# Tuning a nanobody against a Spongiibacter TIGR02647 family protein

The target, a TIGR02647 family protein from Spongiibacter (possibly one domain of it): MRMSDSILQEIRVLSQFNPASGLEGIKVHHDADPALIAATERLFSKGIISRIDGGYLTDAGIELMRHLDSLTTVLGTHMESASLH

The starting binder, a 125-residue nanobody: QVQLQESGGGLVQAGGSLRLSCAASGRTDSIRAMGWFRQAPGKEREFVATILKFSGITYYTDSVKGRFTISRDNAKNTVYLQMNSLKPDDTAVYYCAAASDFRGGVDDPEEWEYWGQGTQVTVSS

Modelled complex:
Amino acid sequence: MRMSDSILQEIRVLSQFNPASGLEGIKVHHDADPALIAATERLFSKGIISRIDGGYLTDAGIELMRHLDSLTTVLGTHMESASLH
Amino acid sequence: QVQLQESGGGLVQAGGSLRLSCAASGRTDSIRAMGWFRQAPGKEREFVATILKFSGITYYTDSVKGRFTISRDNAKNTVYLQMNSLKPDDTAVYYCAAASDFRGGVDDPEEWEYWGQGTQVTVSS
Repeated sequence: MRMSDSILQEIRVLSQFNPASGLEGIKVHHDADPALIAATERLFSKGIISRIDGGYLTDAGIELMRHLDSLTTVLGTHMESASLH
Repeated sequence: QVQLQESGGGLVQAGGSLRLSCAASGRTDSIRAMGWFRQAPGKEREFVATILKFSGITYYTDSVKGRFTISRDNAKNTVYLQMNSLKPDDTAVYYCAAASDFRGGVDDPEEWEYWGQGTQVTVSS
């Protein structure tokens, strides 16, 4: 089953959060890609982020980000690394 | 900055319908949501409905669910409130509101930055 475009756009929004700092928020500005703005609104309506244009991750958002971080870590291990350990 | 103009209010018998319109003008590019509040005499302003600009997600207060429908036009400068099965308890001044940002819930009047002048809706028994 393929991911829908709407899911991919929500993942794009989530990817803007810094996983190393829970104190950093995001803002998706009004002149951003309309699909990204709509995805931000959907994340807000699902209780994942604190504000309609981004803000901070909620408790549910933090849990979701743990899974996304794990996924992107595995998928990213072959990008720029020259190390073979 | 942003001006909001309501229209469509009036007197209607219980069970009837009205359609309110709200046109936004000015610097509307930052607006993320538009919605409706209402205020009956002697009561606080209460949330009715909102629609998010880009997703089209809607929120309604419980007392109007199934009877009221909020919508927007394709230009996204005008929102409508279709009010069906009207009851005397719906009698109020209806205010259009717009916001670029929310820190709390969409139903809190303090979260809304721009307001119209209001349009009277009177539902006779």

Residues are numbered sequentially along each chain, not by an antibody scheme. The target site combined a helical face, from Pro34 to Ser45, with loop residues Val28 to His30 and Ser50 to Asp53. Initially, the binder's CDR1 met the first loop stretch, CDR2 lay mainly against the helical face, and CDR3 met the second stretch.

All structures and binding effects here came from computation rather than experiment. Each trial was compared with the baseline, the best design up to that point.

## Trial 1: Position 29 in CDR1

Mutating the binder's aspartate 29 to serine was predicted to be neutral. Asp29 had packed against target His30, which the smaller serine only grazed. That contact seemed to contribute little, and the baseline stayed.

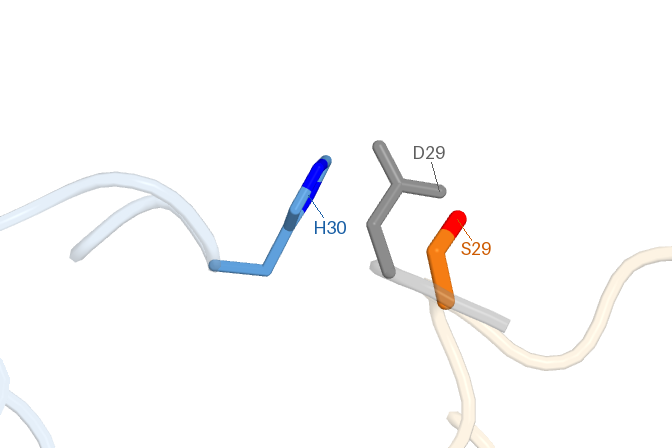
Aspartate 29 to serine beside target His30, with the old side chain gray, the new one orange and target residues blue. Dashes in these pictures mark polar contacts in a single prediction; the description keeps to bonds found in a majority of the models.

## Trial 2: Position 32 in CDR1

Changing arginine 32 to lysine ranked far worse and was rejected. Arg32 had hydrogen-bonded to the backbone of target Val28, while the variant could not be placed confidently. Lysine keeps the positive charge, so arginine's reach and flat, hydrogen-bonding guanidinium group probably mattered.

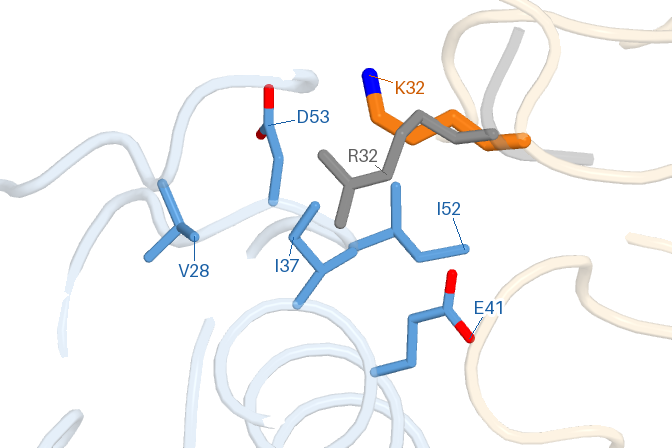
Arginine 32 to lysine among target Val28, Ile37, Glu41, Ile52 and Asp53.

## Trial 3: Position 52 in CDR2

Leucine 52 to phenylalanine was predicted to be beneficial. The leucine had packed against target Glu41 and Ile52. The larger ring kept both contacts and also reached target Phe44, plausibly covering more nonpolar surface. This design became the baseline.

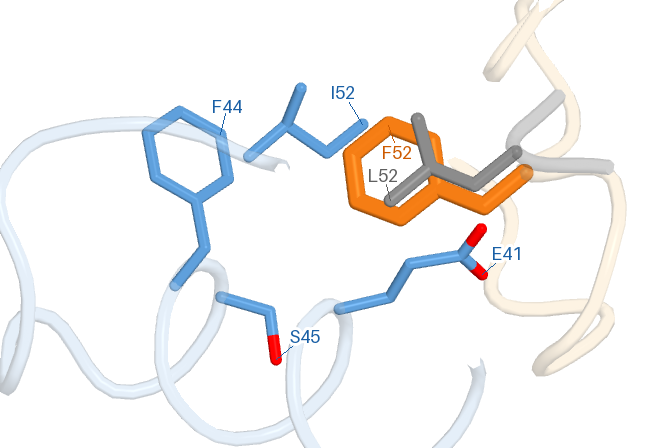
Leucine 52 to phenylalanine near target Glu41, Phe44, Ser45 and Ile52.

## Trial 4: Position 57 in CDR2

Isoleucine 57 to leucine scored far below the baseline and was dropped. Both side chains packed against target Arg42, so the contacts did not explain the loss. Isoleucine branches closer to the backbone, which may have helped shape the loop.

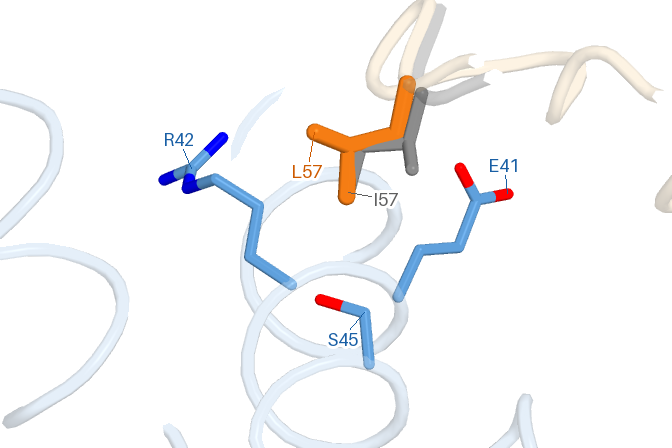
Isoleucine 57 to leucine near target Glu41, Arg42 and Ser45.

## Trial 5: Position 100 in CDR3

Serine 100 to proline brought a large predicted loss and was discarded. Ser100 had only brushed target Ile52, yet the variant had no reliable binding position. Proline restricts the backbone and removes its amide hydrogen, so it may have distorted CDR3.

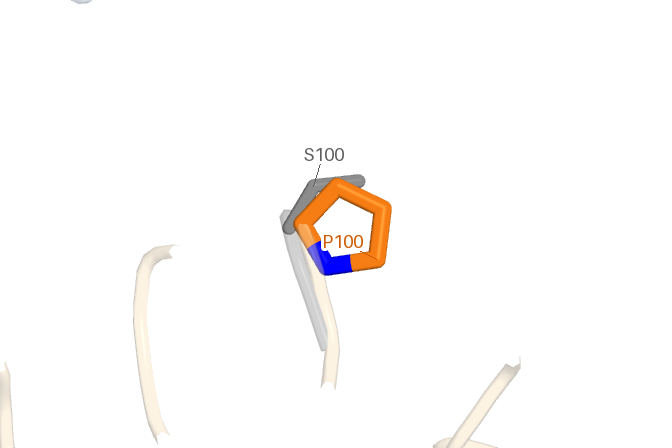
Serine 100 to proline, with the variant laid onto the earlier design's pose and no target residue close enough to draw.

## Trial 6: Position 30 in CDR1

With serine 30 changed to glycine, the design ranked about level, and the baseline was retained. Either residue made only glancing contact with target His30, suggesting that the hydroxyl did little for the interface.

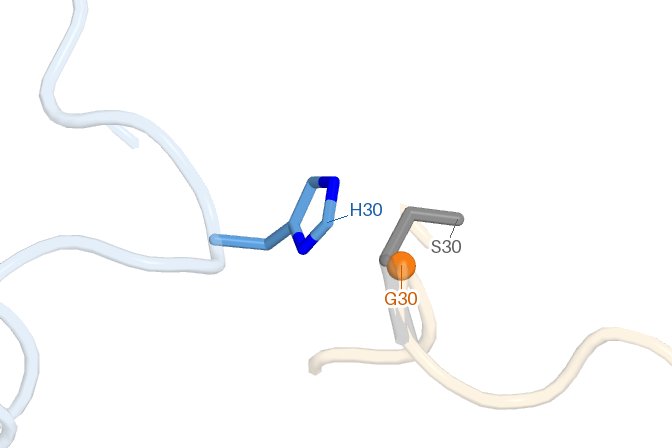
Serine 30 to glycine beside target His30.

## Trial 7: Position 103 in CDR3

Arginine 103 to glutamine was expected neither to help nor to hurt, and was not adopted. Arg103 had packed against target Arg51, placing two positive charges together. Glutamine kept the packing and replaced the repulsion with a hydrogen bond. However, binder Arg32 lost its packing on target Asp53, which may have offset any benefit.

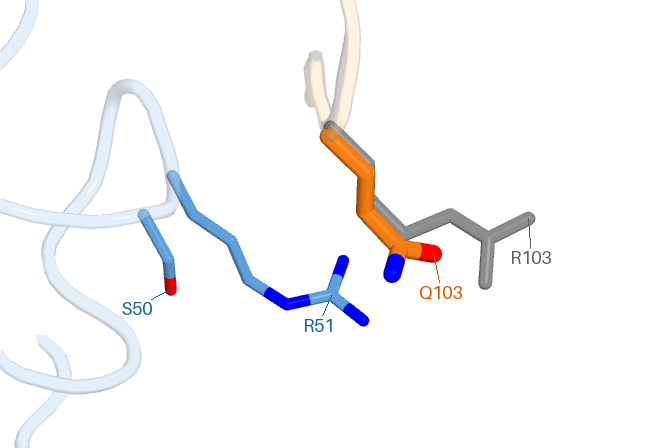
Arginine 103 to glutamine near target Ser50 and Arg51.

## Trial 8: Position 102 in CDR3

Mutating phenylalanine 102 to isoleucine gave a predicted gain. Both residues packed against target Phe44 and Ile52, but Ile102 added a backbone-to-backbone hydrogen bond with target Ile52. The smaller side chain may have let the main chains approach while preserving nonpolar contact. The new baseline carried Phe52 and Ile102.

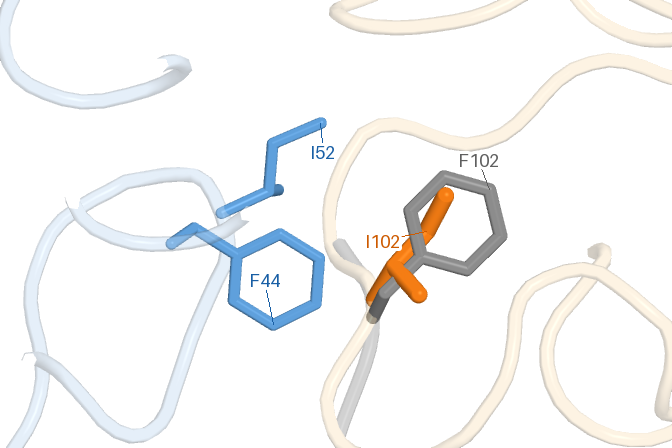
Phenylalanine 102 to isoleucine against target Phe44 and Ile52.

## Trial 9: Positions 29, 54, 57 and 59

Together, aspartate 29 to serine, phenylalanine 54 to tyrosine, isoleucine 57 to histidine and tyrosine 59 to threonine ranked worse and were rejected. Position 29 still grazed target His30. Like phenylalanine, Tyr54 packed on target Pro34, Ile37, Ala38 and Glu41, with a backbone hydrogen bond to Glu41.

His57 kept isoleucine's contact with target Ser45 but lost Arg42, and Thr59 gave up tyrosine's faint contact with Ser45. Reduced packing there was a possible cause, though no single mutation could be blamed.

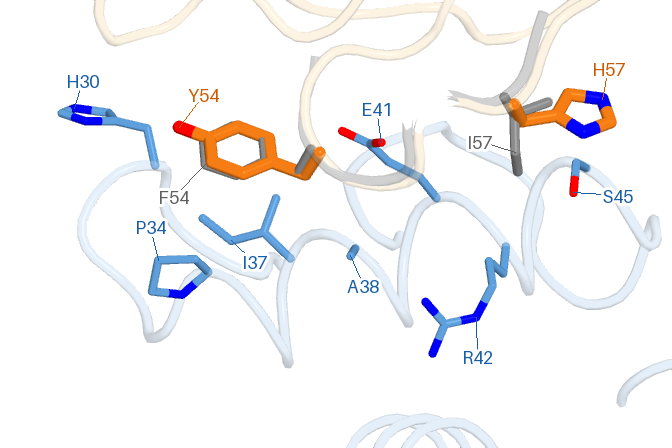
Phenylalanine 54 to tyrosine and isoleucine 57 to histidine along target Pro34, Ile37, Ala38, Glu41, Arg42 and Ser45.

## Trial 10: Position 101 in CDR3

Aspartate 101 to serine scored about the same as the baseline, which stood. Asp101 had packed on target Arg51 and formed a salt bridge with it, but sat near the negatively charged target Asp53. Serine hydrogen-bonded to both, apparently an even trade for a mix of attraction and repulsion.

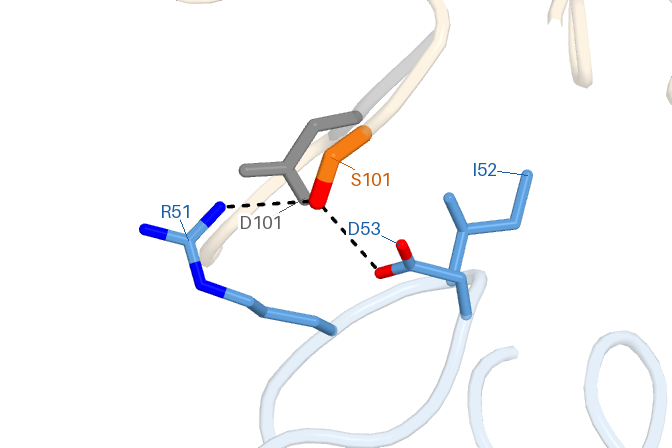
Aspartate 101 to serine near target Arg51, Ile52 and Asp53.

## Trial 11: Position 53 in CDR2

Lysine 53 to arginine made no appreciable predicted difference and was set aside. Both residues made only marginal contact with target Glu41, and neither formed a salt bridge despite the complementary charge.

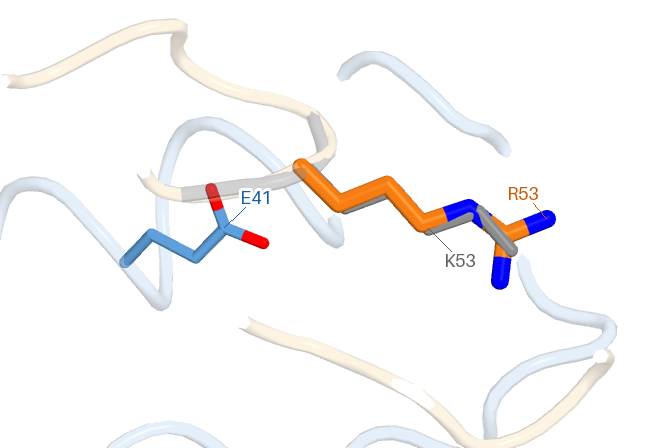
Lysine 53 to arginine beside target Glu41.

## Trial 12: Position 29 in CDR1

Aspartate 29 to serine, tested alone on the current baseline, was again predicted to be neutral. This time both residues merely skimmed target His30, so little was at stake. Asp29 remained.

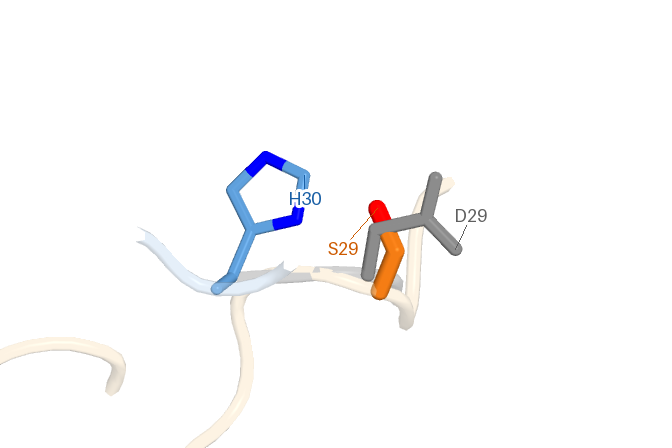
Aspartate 29 to serine next to target His30.

## Trial 13: Position 107 in CDR3

Changing aspartate 107 to serine left the ranking essentially unchanged, and the baseline held. Neither residue made lasting contact with the target, so the lost charge had no obvious partner there.

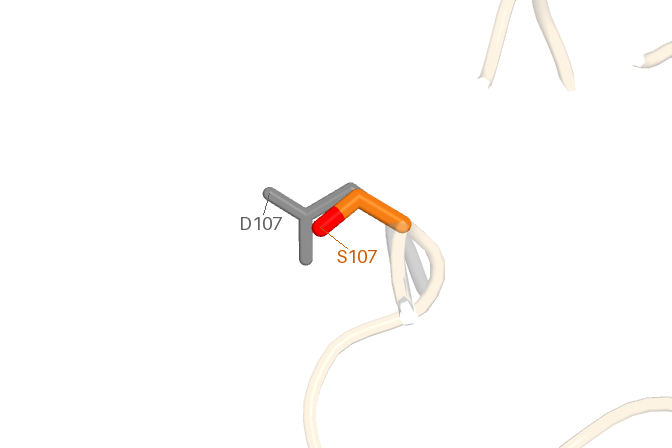
Aspartate 107 to serine, with no target residue near enough to draw.

## Trial 14: Position 54 in CDR2

Phenylalanine 54 to leucine was predicted to be deleterious and was not kept. Leucine still packed on target Pro34, Ile37 and Ala38 and retained the backbone hydrogen bond to Glu41, but lost the packing against Glu41. A broad ring seemed to cover this helical surface better than a branched chain.

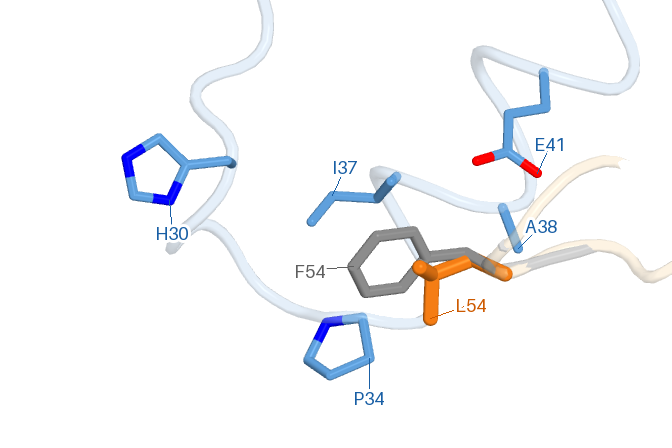
Phenylalanine 54 to leucine near target His30, Pro34, Ile37, Ala38 and Glu41.

## Trial 15: Positions 29, 52, 100 and 102

Combining aspartate 29 to serine, phenylalanine 52 to leucine, serine 100 to histidine and isoleucine 102 to leucine scored below the baseline, which stayed. Positions 29 and 100 kept their light contacts with target His30 and Ile52, respectively.

Leu52 still packed on target Glu41 and Ile52, and Leu102 kept its packing and backbone bond with target Ile52. Both, however, lost target Phe44. This agreed with trial 3, although the mutations' separate shares were unknown.

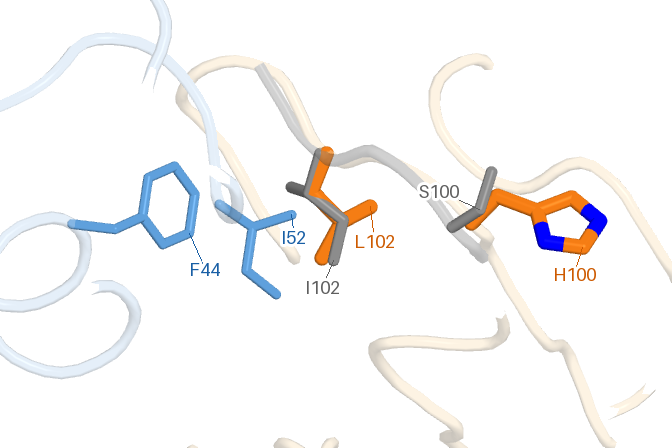
Isoleucine 102 to leucine and serine 100 to histidine near target Phe44 and Ile52.

## Trial 16: Positions 29, 53, 102 and 104

The combination of aspartate 29 to threonine, lysine 53 to glutamate, isoleucine 102 to tryptophan and glycine 104 to arginine ranked far worse and was discarded. The variant's placement was too uncertain to assign contacts. Trp102 and Arg104 added bulk near target Phe44, which Ile102 had packed on and Gly104 had grazed, while Glu53 put a negative charge near target Glu41. Crowding or repulsion could have contributed, but neither was isolated.

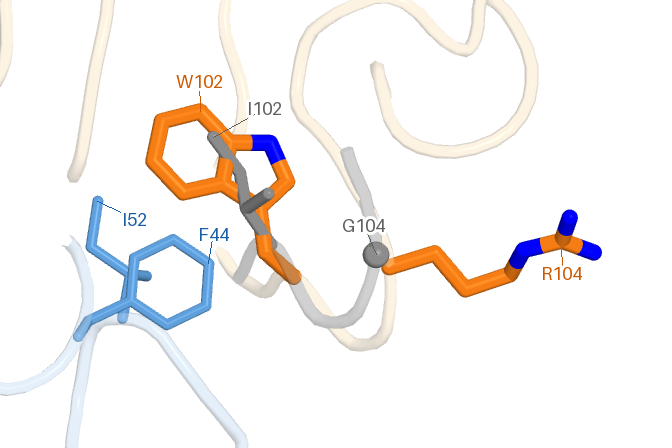
Isoleucine 102 to tryptophan and glycine 104 to arginine near target Phe44 and Ile52, with the variant laid onto the earlier design's pose.

## Trial 17: Position 54 in CDR2

Phenylalanine 54 to arginine was expected to hurt severely and was rejected. Like leucine, arginine kept target Pro34, Ile37, Ala38 and the backbone bond, but lost the packing on Glu41. It gained no salt bridge. The contacts alone did not explain the larger loss, which may have reflected placing a charge against a mostly nonpolar patch.

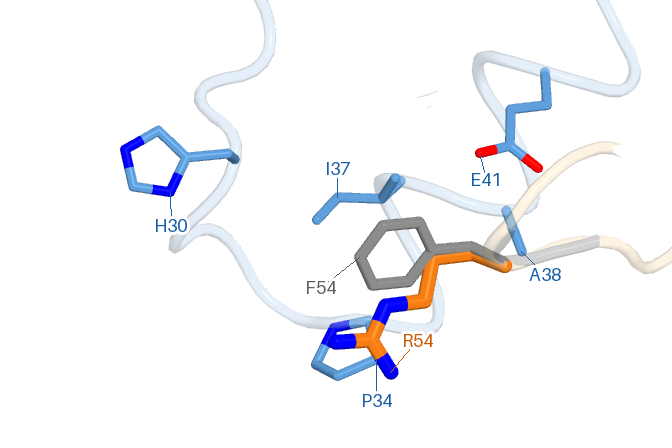
Phenylalanine 54 to arginine near target His30, Pro34, Ile37, Ala38 and Glu41.

## Trial 18: Positions 30, 53, 54 and 101

Serine 30 to glycine, lysine 53 to arginine, phenylalanine 54 to tyrosine and aspartate 101 to serine together scored above the baseline, and all were carried forward. Gly30 and Arg53 stayed peripheral, near target His30 and Glu41. Tyr54 preserved the ring's helical contacts and backbone bond. Ser101 again traded the salt bridge and nearby repulsion for hydrogen bonds to target Arg51 and Asp53. Elsewhere, binder Arg32 gained packing on target Ile37.

The mutations at 30, 53 and 101 had each been predicted to be neutral alone, while Tyr54 was never tested by itself and had appeared in trial 9's lower-ranked set. The predicted gain could therefore be credited only to the combination.

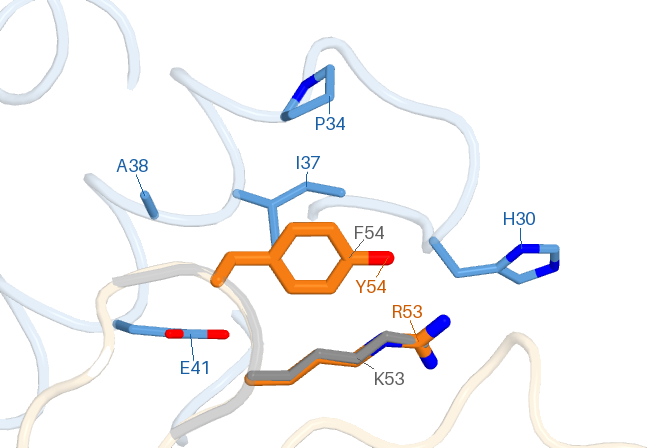
Phenylalanine 54 to tyrosine and lysine 53 to arginine near target His30, Pro34, Ile37, Ala38 and Glu41.

## Trial 19: Position 55 in CDR2

Serine 55 to asparagine was predicted to be strongly deleterious, and the baseline was kept. Ser55 had packed on target Ala38 and Glu41, hydrogen-bonding to Glu41 through both backbone and side chain. No dependable arrangement emerged for the variant. The larger amide probably fitted poorly in this close contact.

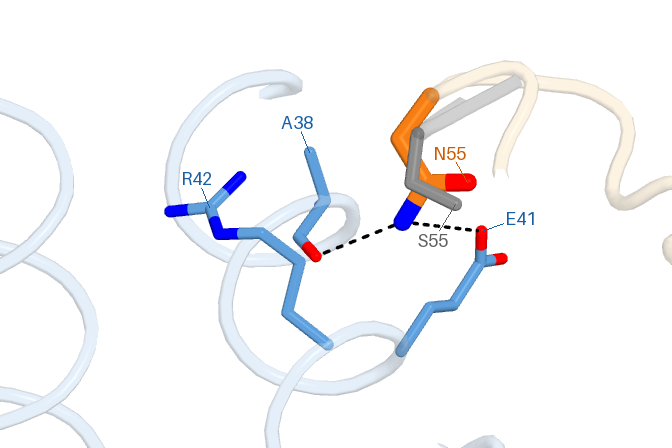
Serine 55 to asparagine near target Ala38, Glu41 and Arg42.

## The final design and what the target wants

The best design came from trial 18. It carried Gly30, Phe52, Arg53, Tyr54, Ser101 and Ile102, ranked far better than the start, and had a confidently predicted interface.

Its sequence: QVQLQESGGGLVQAGGSLRLSCAASGRTDGIRAMGWFRQAPGKEREFVATIFRYSGITYYTDSVKGRFTISRDNAKNTVYLQMNSLKPDDTAVYYCAAASSIRGGVDDPEEWEYWGQGTQVTVSS

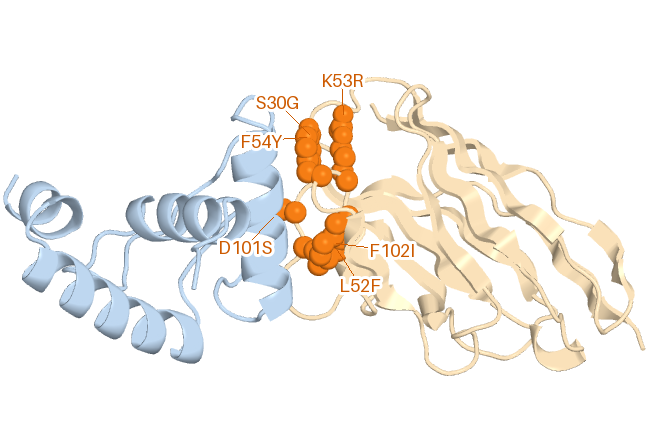
The whole final complex, with the target pale blue, the binder pale orange and side chains that differ from the start as orange spheres.

The predictions favored well-fitted nonpolar side chains on target Phe44 and Ile52: phenylalanine at binder position 52 and isoleucine at 102, with its backbone hydrogen bond. Along the helical face, they favored an aromatic ring at 54 over target Pro34, Ile37, Ala38 and Glu41, a small serine at 55 bonded to Glu41, and isoleucine at 57 against Arg42. Arginine was preferred at 32, where it bonded to the backbone of target Val28 and packed on Ile37, Ile52 and Asp53.

Binder positions 29, 30, 53, 101, 103 and 107 tolerated the single mutations tried, and adjusting charges near target Arg51 brought no predicted gain by itself. The predictions argued against proline at 100, leucine or arginine at 54, and even the seemingly mild substitutions of lysine at 32, asparagine at 55 and leucine at 57.